# Tuning a minibinder against a response regulator receiver protein

The target is a response regulator receiver protein from Pleurocapsales.

Target sequence: MVPIKLLLIDDNQDNIILIEVALQRNTNWTVLTASNAIEGITKAEVEIPDVILLDLIMPDLDGLTVYDILKNNSFTRTIPIIFITAMVSTKVLNELEATDVAGIITKPFNTVTLASDISKMCGWNWNIFEKKNRLKTWEICEDEKKTNNFNFRIVPFLI

Starting binder sequence: SSEDEEEIQAALEKLADEMVRAGGDPEENARKLRRTIDLVNGMRQIGLDTDLIIEVIDIAIRAVREGRDFEEAAREARKVIRARAQ

All structures and binding effects described here are inferred by computation, not observed in experiments.

## The target's aromatic patch and the loop around T111

The first mutant carries L33->Q and I37->D in binder helix 2, and it ranks about level with the start. Both original side chains lie against the target's I140 and F152, with L33 also reaching F150 and I37 reaching W138. Their polar successors hold no lasting contact with this hydrophobic surface, and the binder shifts. These losses do not explain the unchanged ranking. The start remains the parent sequence, the best design so far, on which the next mutant is built.

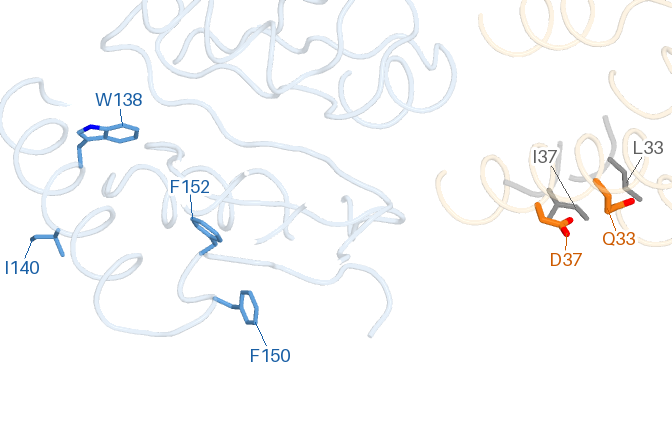
L33->Q and I37->D, with old side chains in gray, new ones in orange, and target W138, I140, F150 and F152 in blue. Here and below, any dashes link polar atoms that lie close in one sampled model; only those that persist from model to model count as bonds in the text.

Combining K14->E, A16->L and R21->K in helix 1 with A60->K in helix 3 gives a mutant that ranks higher. Only position 16 touches the target, meeting F150 before and after. Leucine offers that ring more nonpolar surface, a plausible benefit that cannot be separated from the other replacements. Elsewhere, binder R34 gains a salt bridge to target E142, and binder V40 meets target W138. All four replacements enter the parent sequence.

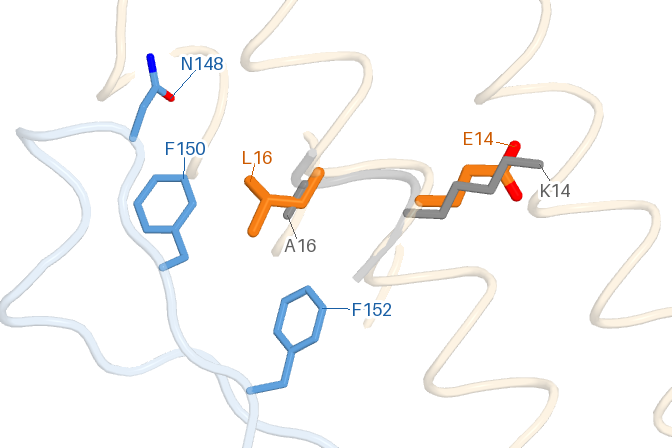
A16->L and K14->E, shown with target N148, F150 and F152.

The set L16->K, L39->M, Q45->H and A85->K is strongly disfavored by the calculation. No reliable complex emerges, so only the old contacts can guide us. Binder L16 and A85 rest on the target's F150 and V21, nonpolar partners that probably suit lysine poorly. In helix 2, L39 lies against target D14 and L18, while the backbone of Q45 hydrogen-bonds to target T111.

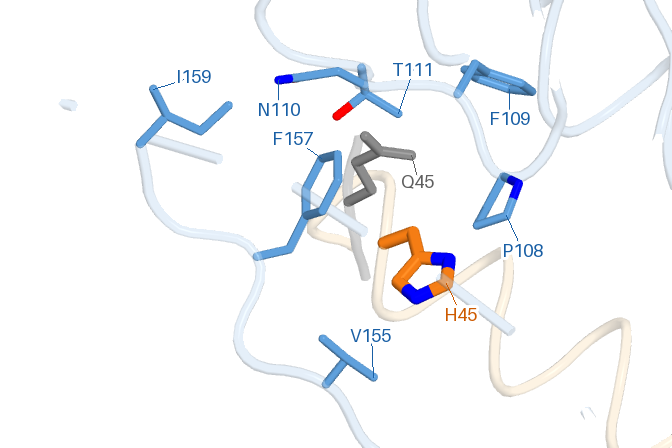
Q45->H beside target P108, F109, T111 and F157.

## Helix 1 and the start of helix 2

With Q9->D and K60->G, the design ranks lower. Binder Q9 hydrogen-bonds to target W138 and touches F152, and the shorter, charged aspartate does neither. The binder moves, and its E5 loses the target's K136 and W138. Position 60 has no stable contact in either model, though glycine may weaken helix 3.

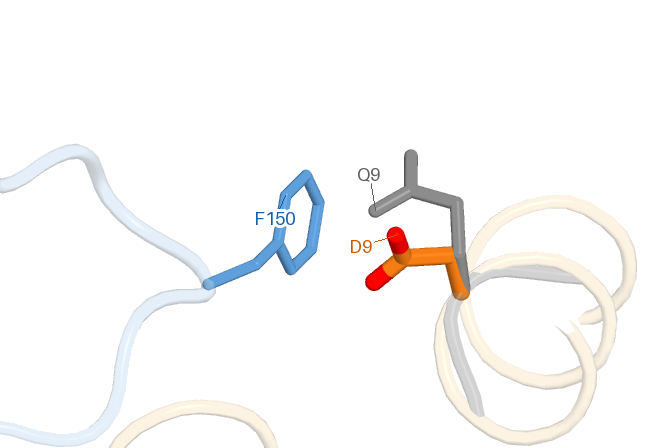
Q9->D near target F150, with the old binder superimposed on the new pose.

The pair E13->G and P26->R is computed to be unfavorable. Glycine keeps only a trace of E13's contact with target F152. At the start of helix 2, arginine trades proline's contacts with target K146 and T147 for one with F150 and a hydrogen bond to the backbone of N148, while binder N29 loses its own bond to N148. The new contacts may not repay these losses or the flexibility glycine adds to helix 1.

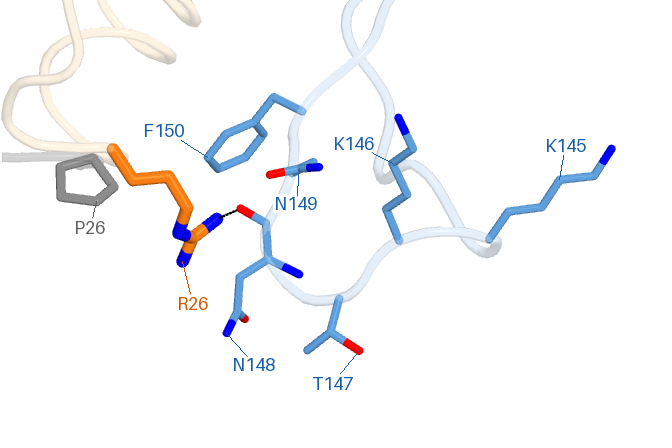
P26->R beside the target segment from K145 to F150.

The calculation also disfavors V20->A with A30->F. Binder A30 sits against target K145 and F150, whereas phenylalanine reaches I140 and F152, and the smaller residue at 20 now meets F150. Several binder residues pick up target I154, but Q9 and L12 lose target F152. The added ring seems to rearrange the hydrophobic patch without improving its fit.

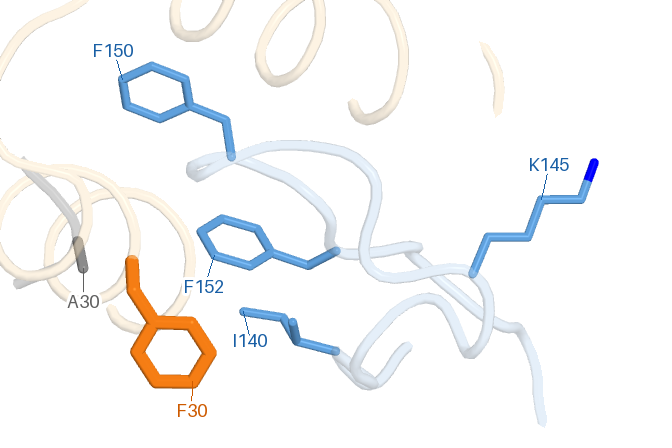
A30->F among target I140, K145, F150 and F152.

A mutant bearing E5->I and G42->R ranks far lower, and its placement on the target is uncertain. Isoleucine cannot form the salt bridge that joins binder E5 to target K136. In helix 2, G42 just grazes target L18, so a long, charged arginine may find neither room nor a suitable partner there. Either replacement could be responsible.

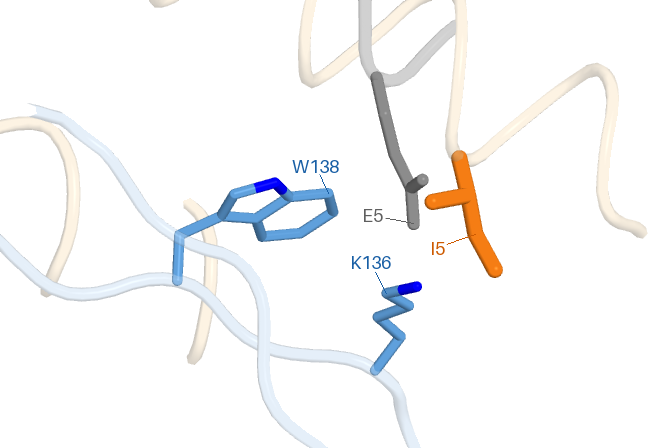
E5->I with target K136 and W138.

## The target helix bearing V21 and R25

Together, R35->L in helix 2 and A85->E in helix 4 are computed to be unfavorable. Leucine gives up the salt bridge to target D14, while glutamate exchanges a nonpolar contact with target V21 for a salt bridge to R25. The binder repositions, pairing its E6 with target R153 and separating its E5 from target K136. New salt bridges need not help when they come at the expense of existing ones.

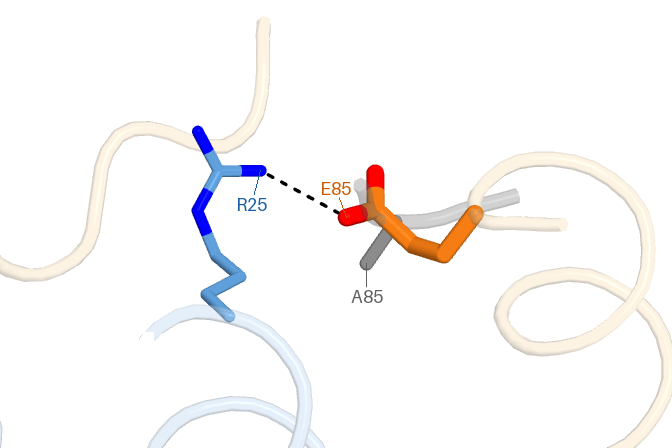
A85->E and target R25, with the old binder superimposed on the new pose.

The mutant with Q9->S and I46->L is favored by the calculation. Serine preserves the hydrogen bond to target W138, though it no longer reaches F152. At the end of helix 2, leucine keeps isoleucine's contacts with target V21, A22 and T111, and its backbone adds a hydrogen bond to R25. Leucine's different branching may let the helix end settle better, but neither replacement is tested alone. Binder L16 and L33 also gain target I154. Both replacements join the parent sequence.

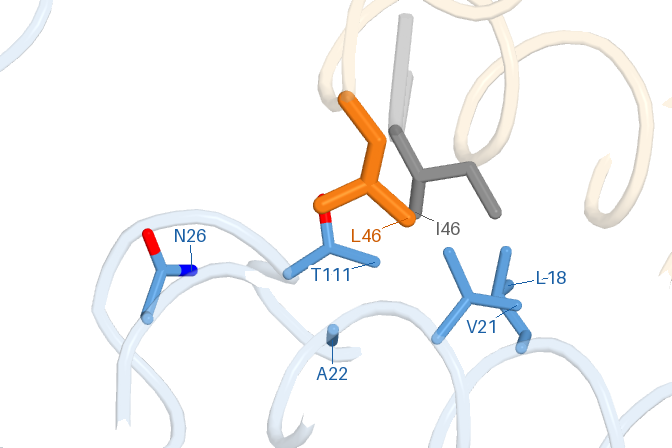
I46->L among target L18, V21, A22, N26 and T111.

Introducing N41->R, Q45->K, L46->R and K60->F makes the design rank far lower, with no dependable bound arrangement. In the parent sequence, N41 hydrogen-bonds to the backbone of target W138, Q45 bonds to target T111, and K60 now forms a salt bridge with target D14. The mutant puts all of these at risk and crowds positive charge around L46's largely nonpolar site.

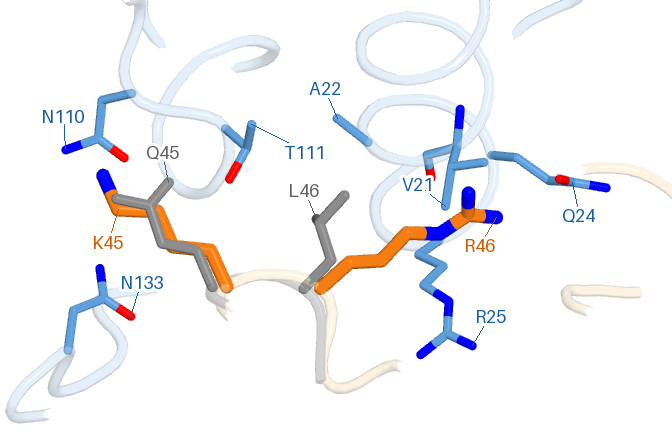
L46->R and Q45->K, superimposed on the earlier pose, near target V21, A22, R25 and T111.

## Helices 2 and 4, from target F152 to Q13

A30->L with A74->N is computed to be strongly unfavorable. Leucine adds target I140 to alanine's contact with F152, while asparagine in helix 4 loses a faint contact with target Q13 and D14. Although binder R78 gains a salt bridge to D14, the links from binder Q45, K60 and E71 to target T111, D14 and Q13, respectively, disappear. Extra bulk at 30 may disturb the fit some distance away.

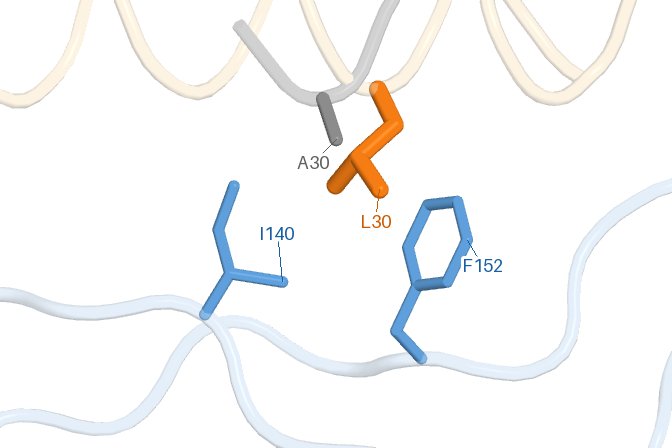
A30->L beside target I140 and F152.

The calculation heavily disfavors L39->Y with L46->T and cannot place this binder with confidence. Both leucines face the same target helix, L39 at D14 and L18, and L46 at V21 and A22. Tyrosine may be too large for the first site, and threonine too short and polar for the second.

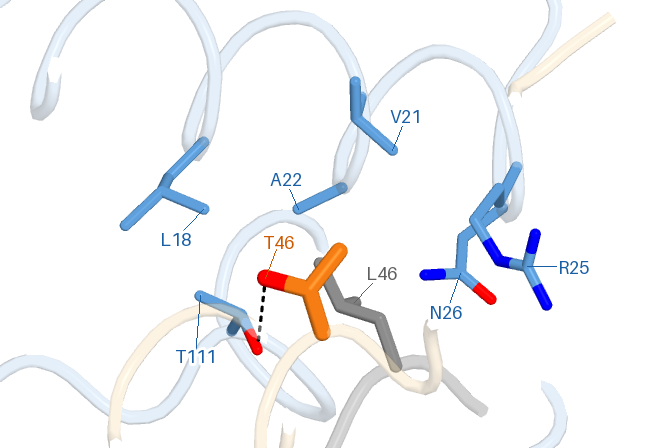
L46->T with target V21, A22, R25 and T111.

The mutant carrying D38->W and E71->N ranks lower. Binder D38 only skims target L18 and P108, whereas tryptophan lies against both and reaches F109. In helix 4, however, the shorter asparagine loses E71's hydrogen bond to the backbone of target Q13. That loss may outweigh the added hydrophobic contact, although the effect of tryptophan alone is unknown.

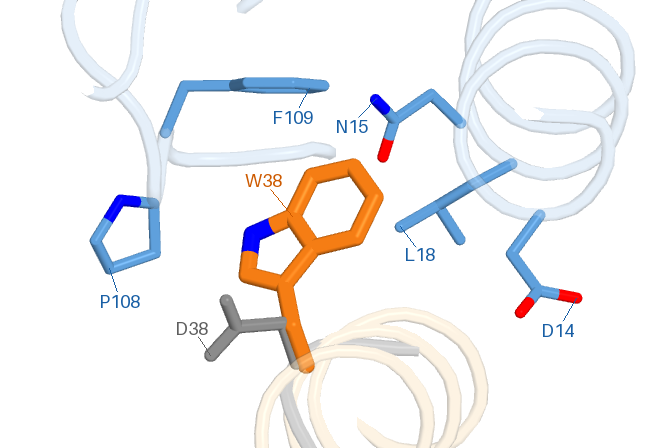
D38->W near target L18, P108 and F109.

Pairing L39->M with A74->W is strongly disfavored by the calculation. Methionine retains leucine's partners, target D14 and L18, and tryptophan makes only glancing contact with D14 despite its size. The clearer change is that binder E71 and R75 both let go of target Q13, suggesting that the large ring keeps this stretch of helix 4 from seating.

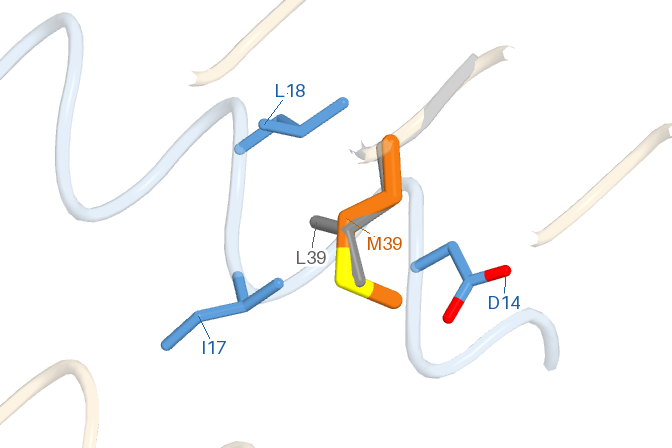
L39->M beside target D14, I17 and L18.

Four helix 2 replacements, N29->F, L33->M, D38->E and G42->K, together rank far lower and yield no trustworthy complex. In the parent sequence, N29 meets target F150 and L33 meets target I140 and I154, while D38 and G42 lie at the edge of target L18. Every replacement lengthens a side chain on the binding face, so crowding is a reasonable guess.

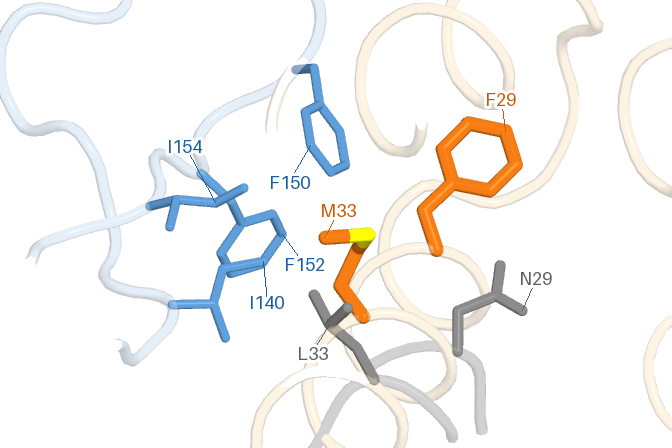
L33->M and N29->F with target I140, F150, F152 and I154.

A30->G combined with E71->T is computed to be unfavorable. Without alanine's methyl group, position 30 only brushes target I140 and F152, and threonine loses glutamate's hold on target Q13. Both larger and smaller residues at 30 have now appeared in lower-ranking mutants. Alanine may be the best fit among them, though each came with a second replacement.

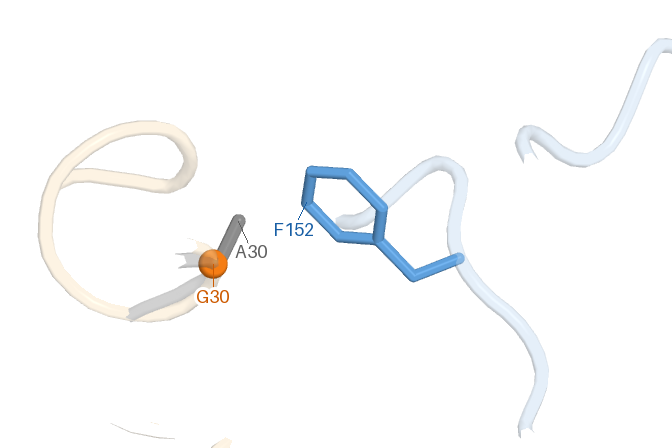
A30->G beside target F152.

## Nonpolar contacts at target I17, V21 and F150

The combination I8->V, D38->E, G42->S and I81->L ranks far below the parent sequence, and its binding mode is unresolved. Binder I8 and I81 ordinarily rest against target W138 and I17, respectively, and reshaping them could loosen both contacts. Position 42 is also suspect: arginine, lysine and now serine all appear in mutants that cannot be placed reliably, so even a small side chain may be too much.

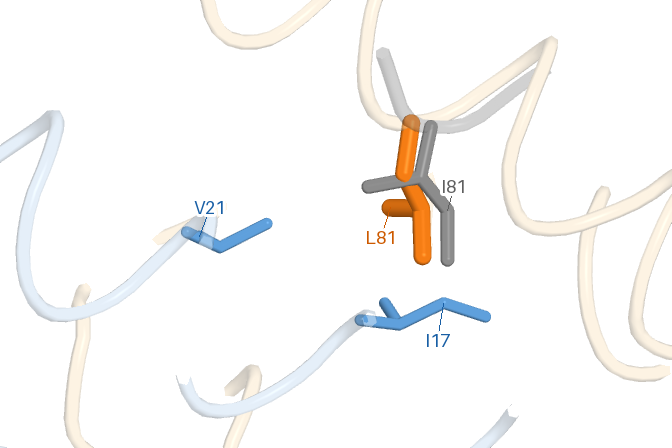
I81->L near target I17 and V21.

V20->F in helix 1, with L48->F in the loop after helix 2, is computed to be highly unfavorable. The rings keep the old contacts with target F150 and V21, respectively, and F20 adds target N149. Farther away, binder K60 and E71 lose target D14 and Q13, which binder R78 engages instead. The local contacts do not explain so large a drop, but the added bulk may alter how the whole binder sits.

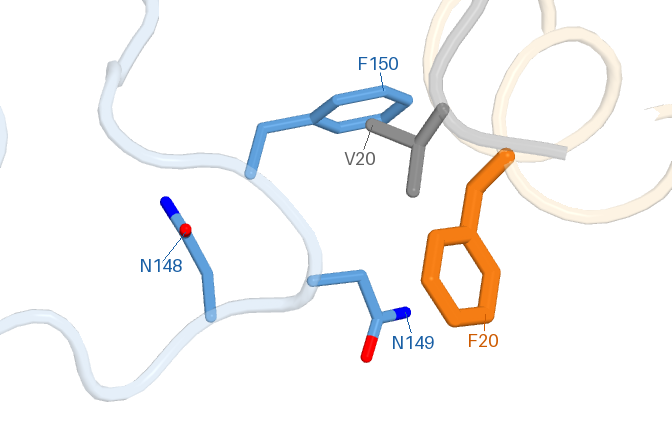
V20->F with target N148, N149 and F150.

## The interface as a whole

The best design carries Q9->S, K14->E, A16->L, R21->K, I46->L and A60->K. It ranks far higher than the start, and its interface is predicted with confidence.

Final binder sequence: SSEDEEEISAALEELLDEMVKAGGDPEENARKLRRTIDLVNGMRQLGLDTDLIIEVIDIKIRAVREGRDFEEAAREARKVIRARAQ

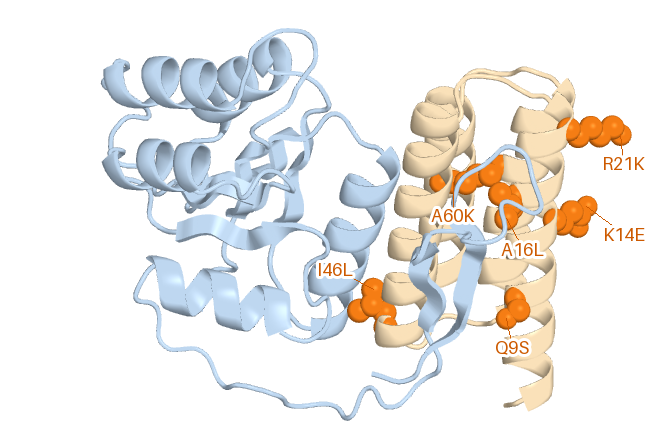
The final complex, with the target in pale blue, the binder in pale orange, and side chains that differ from the start as orange spheres.

The predictions favor moderately sized aliphatic side chains over the target's W138, I140, F150, F152 and I154. Binder I8, L12, L16, V20, A30, L33 and I37 cover this patch, although polar residues at 33 and 37 are tolerated in the starting design. Hydrogen bonds from binder S9 and N41 to target W138, and from binder Q45 to target T111, border it. Along the target helix bearing I17, L18, V21 and A22, the preferred binder has leucines at 39, 46 and 48, isoleucine at 81 and alanine at 85.

Around target Q13, D14 and E20, the predictions favor charged partners: binder R35 and K60 for D14, R78 for E20, and E71 for the backbone of Q13. Every mutant seen to lose that last hydrogen bond ranks lower.

Because the replacements come in groups, the warnings about single positions are inferences. The calculations argue against any side chain at binder position 42, extra bulk at 20, 30, 48 or 74, and charge at the nonpolar sites 16, 46 and 85. They favor a close hydrophobic fit that leaves the surrounding polar contacts intact.